# Antibody substitutions at a tryptophan-bearing site on mycoredoxin

A tryptophan, set in a loop just before a short cysteine-containing motif, was the most distinctive residue of the site studied on bacterial mycoredoxin. The binder was an antibody Fv with a heavy chain (HC) and a light chain (LC). All structures and changes in binding were computed, and none was checked by experiment.

Target sequence: MSEEIIMYGTTWCPDCYRAKSFLKSRGISFKWIDIAVDPAATTEVERINKGNRSVPTIVFPDGSILVEPSNSELEKKLQSGT

Starting design: VH: QVQLVQSGAEVKKPGASVKVSCKASGYPNKDFYVTWVRQAPGQGLEWMGWIDSFNGKANYAQRLQGRVTMTTDTSTSTAYMELRSLRSDDTAVYYCARGTGEDDDDDDIFLDPWGQGTLVTVSS VL: DIQMTQSPSSLSASVGDRVTITCRASQSIDEFLNWYQQKPGKAPKLLISAASNLHSGVPSRFSGSGSGTDFTLTISSLQPDDFATYYCQQIYSKEWTFGQGTKLEIK

The predicted pose of the binder on its target:
Amino acid sequence: MSEEIIMYGTTWCPDCYRAKSFLKSRGISFKWIDIAVDPAATTEVERINKGNRSVPTIVFPDGSILVEPSNSELEKKLQSGT
Amino acid sequence: QVQLVQSGAEVKKPGASVKVSCKASGYPNKDFYVTWVRQAPGQGLEWMGWIDSFNGKANYAQRLQGRVTMTTDTSTSTAYMELRSLRSDDTAVYYCARGTGEDDDDDDIFLDPWGQGTLVTVSS
Amino acid sequence: DIQMTQSPSSLSASVGDRVTITCRASQSIDEFLNWYQQKPGKAPKLLISAASNLHSGVPSRFSGSGSGTDFTLTISSLQPDDFATYYCQQIYSKEWTFGQGTKLEIK
């Protein structure tokens, strides 16, 4: 059972860096997975996103998932207690 | 060291389309993203959008939605920007730019390097 | 849309002067702000990322500060090579925007 946030992304994706930087600025820890070099992680992202390689895909400890969220959507999720 | 080389200047009539290319050298065959920025004569910089070569996802400026298409060819490390239904106020220098992440802990989002620019003139 | 307003729109200064250019965002953008320098006929060049991180190869006379809505770019001792137009850029939202630019001219 994972107690941490997992962020799937790529190192050059602007949305991934924005989301990563936002979480870091709030002191929120997370596990970063670069799917460009991890075929199994790419398959998992495709499974979550019905075949699309949508990044970032962020999995929260409560099992909920945000896909390509804005910083506003991230803020709301964090305020809801997860 | 990555360098971005853009296609040459173009002269177009209103209603036409233009497709500008941006080829990266020094690091071909890697996934990348490319941002397009334009600058009308005597004016400031206008962000047009970016495209991610990994999944083909593009994010366009709302003002240009419906008129712009961005594509990539990862085999040649080339990005393309096509602007349709050209108007005289689309006359500008069009730049491509890429960001380079250095590592996960220190990565920032920024635009470096930039291409040399492509002048597109739209006149009747 | 997050609007970025630079001040002043232009200024004249002498070599050796301390120059400050400001950028104000229409809403908080935390530290998601970059500064660029552009000389006539050339592409922009990155100076500062994340409001205050000096980019590799940029002279140490350049510095950036601020967070939230108010940001500054400072040149501690102006050099001839610094006469250019300067732009801020926010990357907080999915739609990126630049400030309108500040033209720095030799007095």

Residues were numbered sequentially along each chain, and those without an HC or LC label belong to the target. In the starting model, HC gathered around Trp12 and Pro14 and reached Arg53 and Glu68. LC met the helical residues Arg18, Ser21 and Asn71. Each mutant was made from, and compared with, the best design so far.

## Glutamate in place of HC Asp31

HC Asp31, in CDR-H1, rested against Trp12. With glutamate there, predicted binding was essentially unchanged, and the starting design was kept. The longer side chain found no steady partner, suggesting that the original contact contributed little.

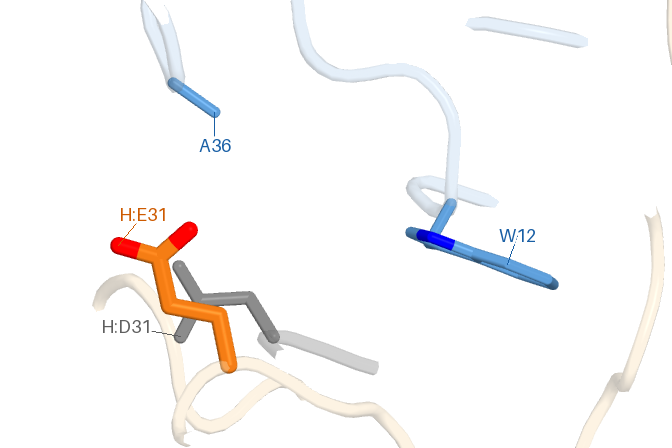
Glutamate (orange) in place of HC Asp31 (gray), with target Trp12 and Ala36 (blue). Here and below, any dashes link polar atoms that lie close in one sampled model; the text goes by what most predictions agree on, which may be fewer bonds.

## Leucine in place of HC Phe32

The neighboring HC Phe32 only grazed Trp12. The calculation neither favored nor disfavored leucine, which was not adopted. It made no lasting target contact. Elsewhere, HC Tyr33 gained a hydrogen bond to Thr10 and HC Asp107 a salt bridge to Lys24, while HC Asp52 lost its hydrogen bond to Trp12; these shifts may have offset one another.

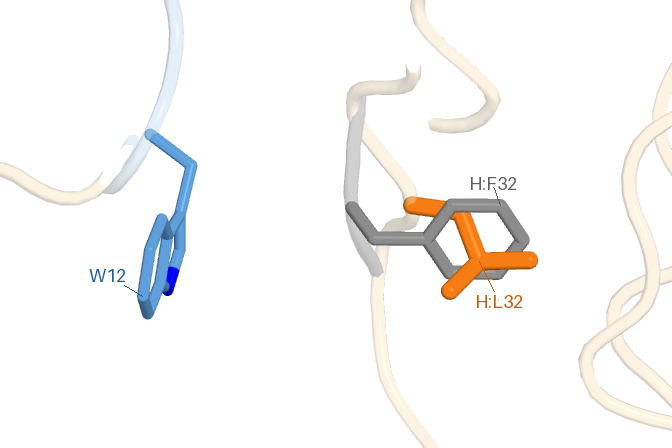
Leucine in place of HC Phe32, shown with Trp12.

## Phenylalanine in place of HC Asn55

In CDR-H2, HC Asn55 lay against Arg53 and hydrogen-bonded to its backbone. The phenylalanine mutant was expected to bind about as well, so asparagine stayed. The ring packed against Thr10, Ile35, Arg53 and Val55 but could not supply the hydrogen bond. HC Phe54 also lost Ile35, so the added nonpolar contact probably amounted to an even trade.

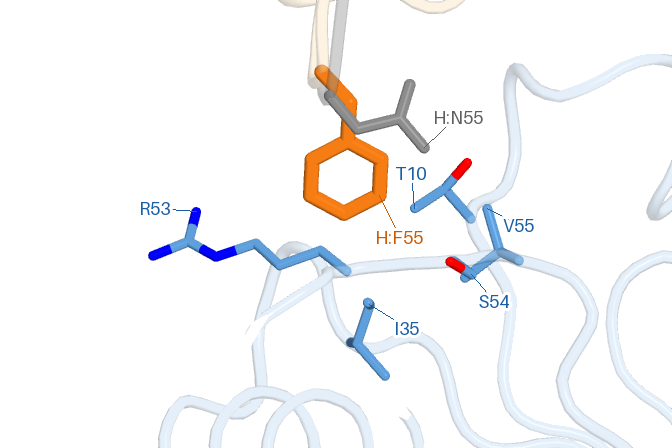
Phenylalanine in place of HC Asn55, among Thr10, Ile35, Arg53, Ser54 and Val55.

## Aspartate in place of HC Gly101

HC Gly101, in CDR-H3, had no consistent contact with the target. Aspartate made no appreciable difference to the prediction and was set aside. It reached Trp12, but HC Asp31 and HC Asp52 lost their interactions with that residue, apparently leaving no net gain.

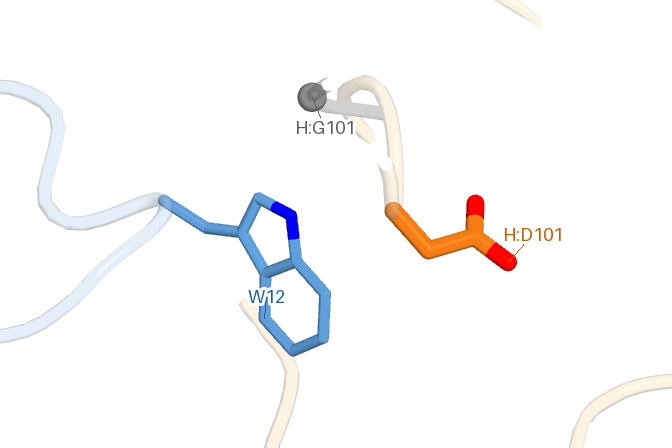
Aspartate in place of HC Gly101 near Trp12, with the old binder superimposed on the new pose.

## Glycine in place of LC Asp30

LC Asp30, in CDR-L1, brushed Ser25. Glycine was disfavored by the calculation, and the starting design remained the best so far. The position lost touch with the target, and HC Asp31 and HC Asp52 disengaged from Trp12, although those HC losses had been tolerated before. Removing a negative charge near Arg26, or loosening the loop, may have mattered more.

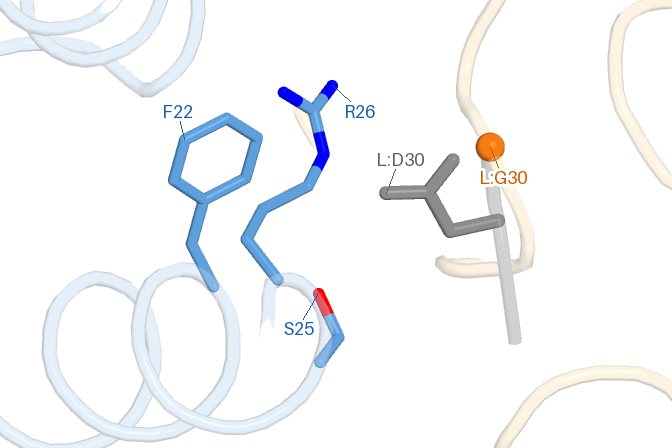
Glycine in place of LC Asp30, facing Phe22, Ser25 and Arg26.

## Histidine in place of HC Lys57

HC Lys57, in CDR-H2, formed a salt bridge with Glu68. Histidine left the expected binding much as it was and was not retained. Its ring lay against Glu68 without the salt bridge, implying that this charge pair was replaceable.

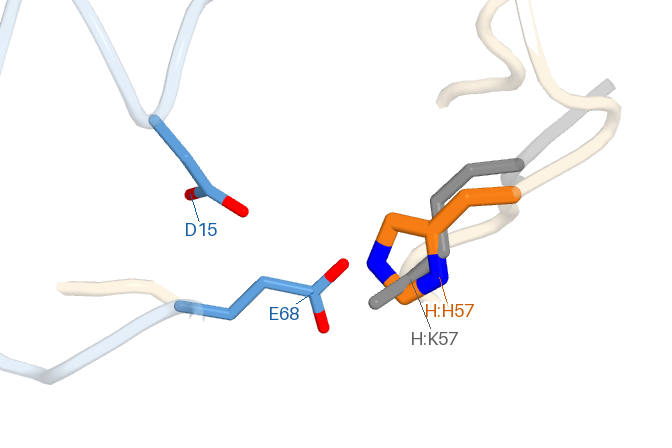
Histidine in place of HC Lys57, beside Asp15 and Glu68.

## Arginine in place of LC Tyr92

LC Tyr92, in CDR-L3, packed against Asn71. The arginine mutant was expected to be a much weaker binder and was discarded. Arginine made only glancing contact with Arg18, Phe22 and Asn71. The likely costs were the loss of a flat packing surface and the arrival of another positive charge near Arg18, which already lay close to LC Lys94.

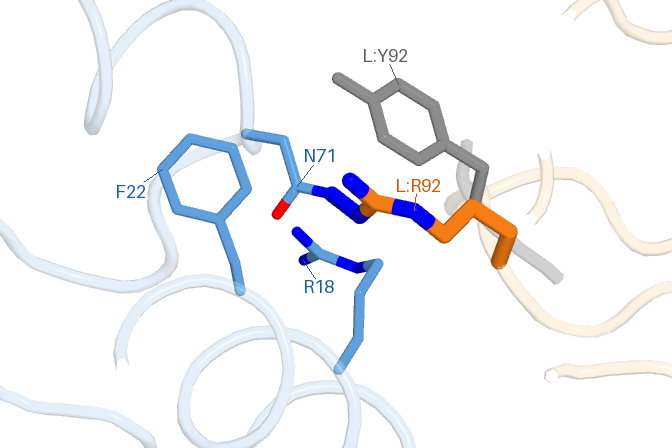
Arginine in place of LC Tyr92, with Arg18, Phe22 and Asn71.

## Alanine in place of HC Tyr33

HC Tyr33, in CDR-H1, leaned on both Trp12 and Pro14. The calculation favored alanine, and this mutant became the best design so far. Despite its size, alanine still touched both residues. CDR-H3 also gained contacts with Tyr17, through packing by HC Thr100 and backbone hydrogen bonds involving HC Gly101 and HC Asp103. Removing the bulky ring may have let that loop settle closer to the target helix.

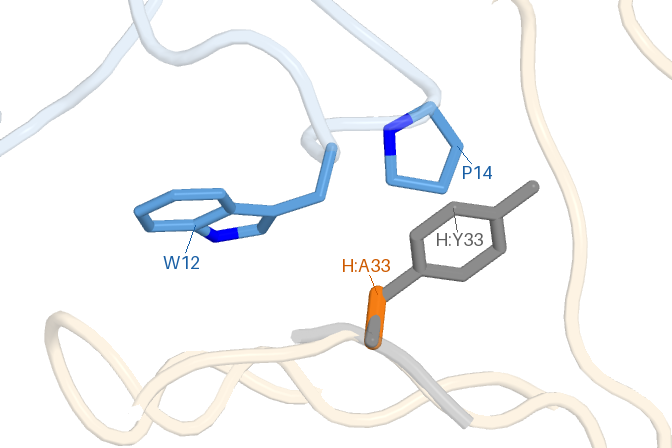
Alanine in place of HC Tyr33, next to Trp12 and Pro14.

## Tyrosine in place of HC Trp50

HC Trp50, in CDR-H2, covered Pro14 and Asp15. Tyrosine, tested with HC Ala33 present, was strongly disfavored by the calculation, and tryptophan was kept. The smaller ring touched the same residues and even hydrogen-bonded to Asp15, but HC Asp103 lost its bond to Tyr17 and LC Phe32 its contact with Arg18. The broad indole probably provided a fit that an added hydrogen bond could not replace.

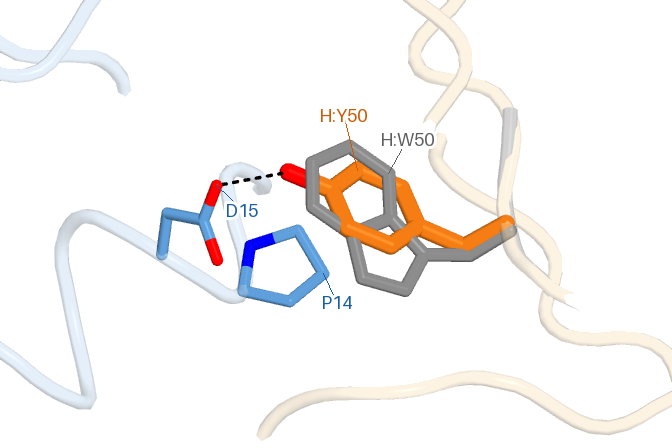
Tyrosine in place of HC Trp50, against Pro14 and Asp15.

## Glutamate in place of HC Asp31, with HC Ala33 present

HC Asp31 still rested on Trp12 in the alanine-containing design. Glutamate again produced no clear change in predicted binding and was not carried forward. This time it kept the Trp12 contact, while the bond between HC Asp103 and Tyr17 was lost. Side-chain length seemed to matter little here.

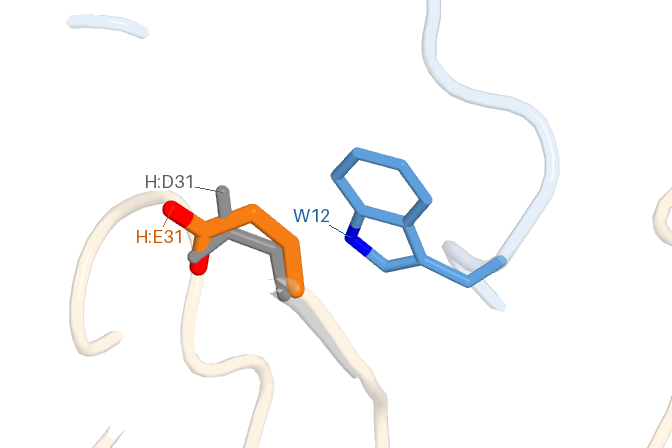
Glutamate in place of HC Asp31 in the HC Ala33 design, shown with Trp12.

## Valine in place of LC Ile91

LC Ile91, in CDR-L3, lay at the edge of contact with Arg18. The calculation was indifferent to valine, so isoleucine remained. Valine approached Arg18 just as loosely, and HC Thr100 and HC Asp103 lost their interactions with Tyr17. Trimming a nonpolar side chain presumably did little for the neighboring charge.

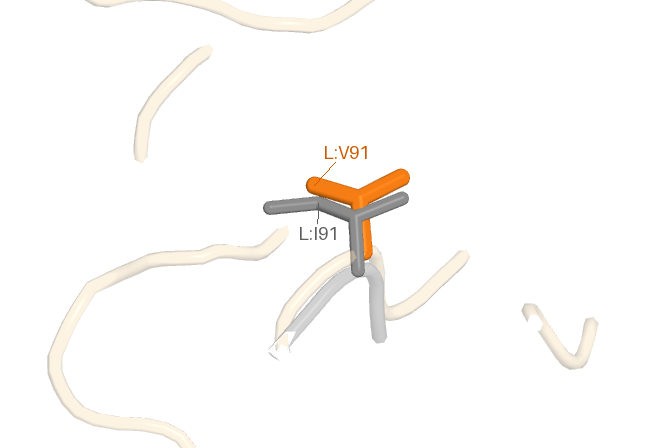
Valine in place of LC Ile91, with no target residue near enough to be drawn.

## Threonine in place of LC Ser93

LC Ser93, in the same loop, also had only marginal contact with Arg18. The threonine mutant was expected to be a stronger binder and took over as the best design so far. Its contacts were unchanged and did not explain the gain. The branched side chain might have steadied CDR-L3.

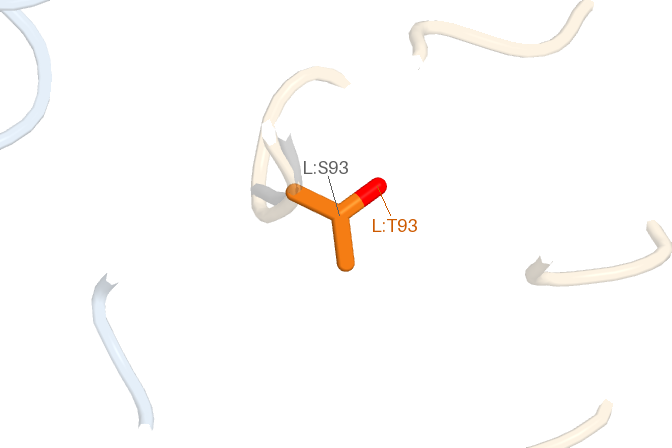
Threonine in place of LC Ser93, with no target residue within drawing range.

## Tryptophan in place of LC Phe32

LC Phe32, in CDR-L1, now packed against Arg18, Ser21 and Phe22. Weaker binding was predicted for tryptophan, and the substitution was dropped. The larger ring met the same residues and gained no new partner. It may have fitted the helix less comfortably, though the contacts alone did not show why.

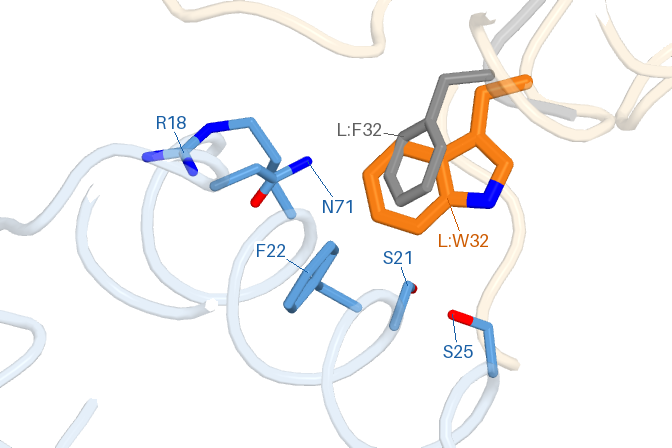
Tryptophan in place of LC Phe32, with Arg18, Ser21, Phe22, Ser25 and Asn71.

## Lysine in place of LC Glu31

LC Glu31, in CDR-L1, had no steady target partner. Reversing its charge with lysine was neutral in the calculation, and glutamate was retained. Lysine likewise stayed clear of the target, which probably explained the lack of effect.

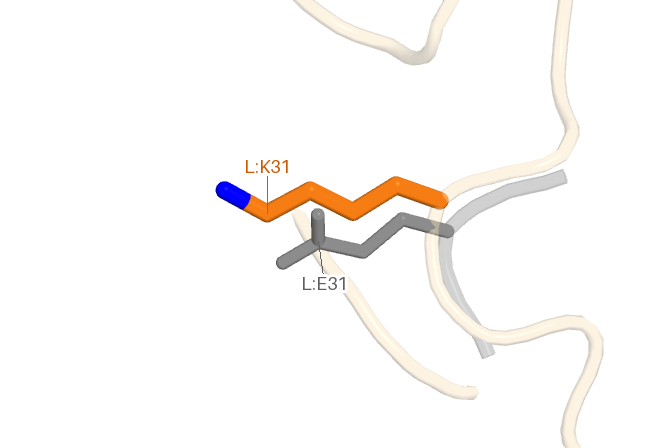
Lysine in place of LC Glu31, with no target residue close enough to appear.

## Aspartate in place of LC Ile91

LC Ile91 still only skimmed Arg18. Aspartate was favored by the calculation and joined HC Ala33 and LC Thr93 in the best design so far. It lightly touched Tyr17 and Arg18, and HC Phe110 came to pack on Tyr17. Meanwhile, HC Thr100 lost Pro14, and HC Asp107 lost Ser21 and Lys24. Because valine had been neutral, a negative charge near Arg18 was a plausible cause, although no salt bridge was seen.

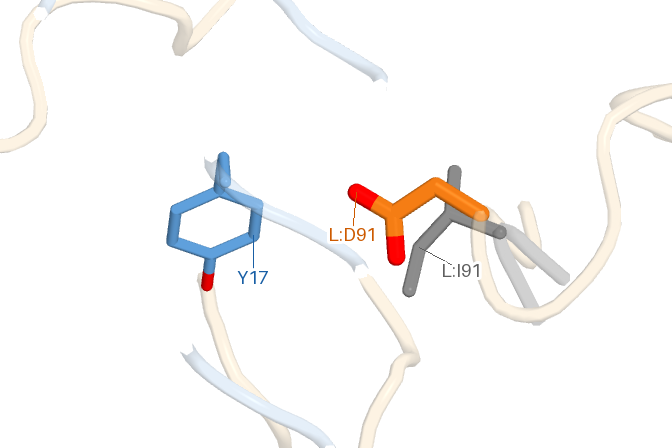
Aspartate in place of LC Ile91, shown with Tyr17.

## The best design and what the predictions favored

The best design overall carried alanine in place of HC Tyr33, aspartate in place of LC Ile91 and threonine in place of LC Ser93. Its interface was modelled with confidence, and it was expected to be a much stronger binder than the starting design.

Final design: VH: QVQLVQSGAEVKKPGASVKVSCKASGYPNKDFAVTWVRQAPGQGLEWMGWIDSFNGKANYAQRLQGRVTMTTDTSTSTAYMELRSLRSDDTAVYYCARGTGEDDDDDDIFLDPWGQGTLVTVSS VL: DIQMTQSPSSLSASVGDRVTITCRASQSIDEFLNWYQQKPGKAPKLLISAASNLHSGVPSRFSGSGSGTDFTLTISSLQPDDFATYYCQQDYTKEWTFGQGTKLEIK

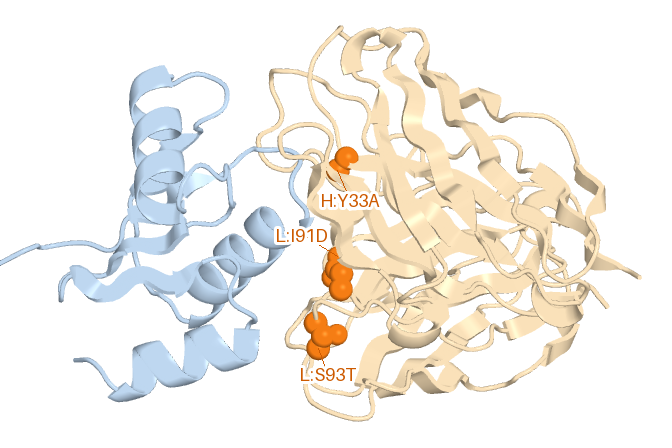
The final complex, with the target in pale blue, the binder in pale orange and the side chains that differ from the start as orange spheres.

In the final model, Trp12 was surrounded by HC Asp31, HC Ala33, HC Phe54 and HC Ile109 and hydrogen-bonded to HC Asp52. Pro14 lay against HC Trp50 and LC Trp96, and Tyr17 against HC Asp107, HC Ile109 and HC Phe110. LC Phe32 and LC Tyr92 shared Phe22. Salt bridges joined LC Asp30 to Arg26, HC Asp107 to Lys20, and HC Lys57 to Asp15 and Glu68.

The predictions favored aromatic side chains matched to their sites: tryptophan at HC 50 over Pro14 and Asp15, phenylalanine at LC 32 against the helix, and tyrosine at LC 92 against Asn71. They preferred a small side chain at HC 33, threonine at LC 93, and aspartates at LC 30 and LC 91, near the target's arginines. HC 31, 32, 55, 57 and 101 and LC 31 tolerated the substitutions tried. The changes to avoid, by these calculations, were shrinking HC Trp50, enlarging LC Phe32, stripping the side chain from LC Asp30, and placing arginine at LC 92 beside Arg18.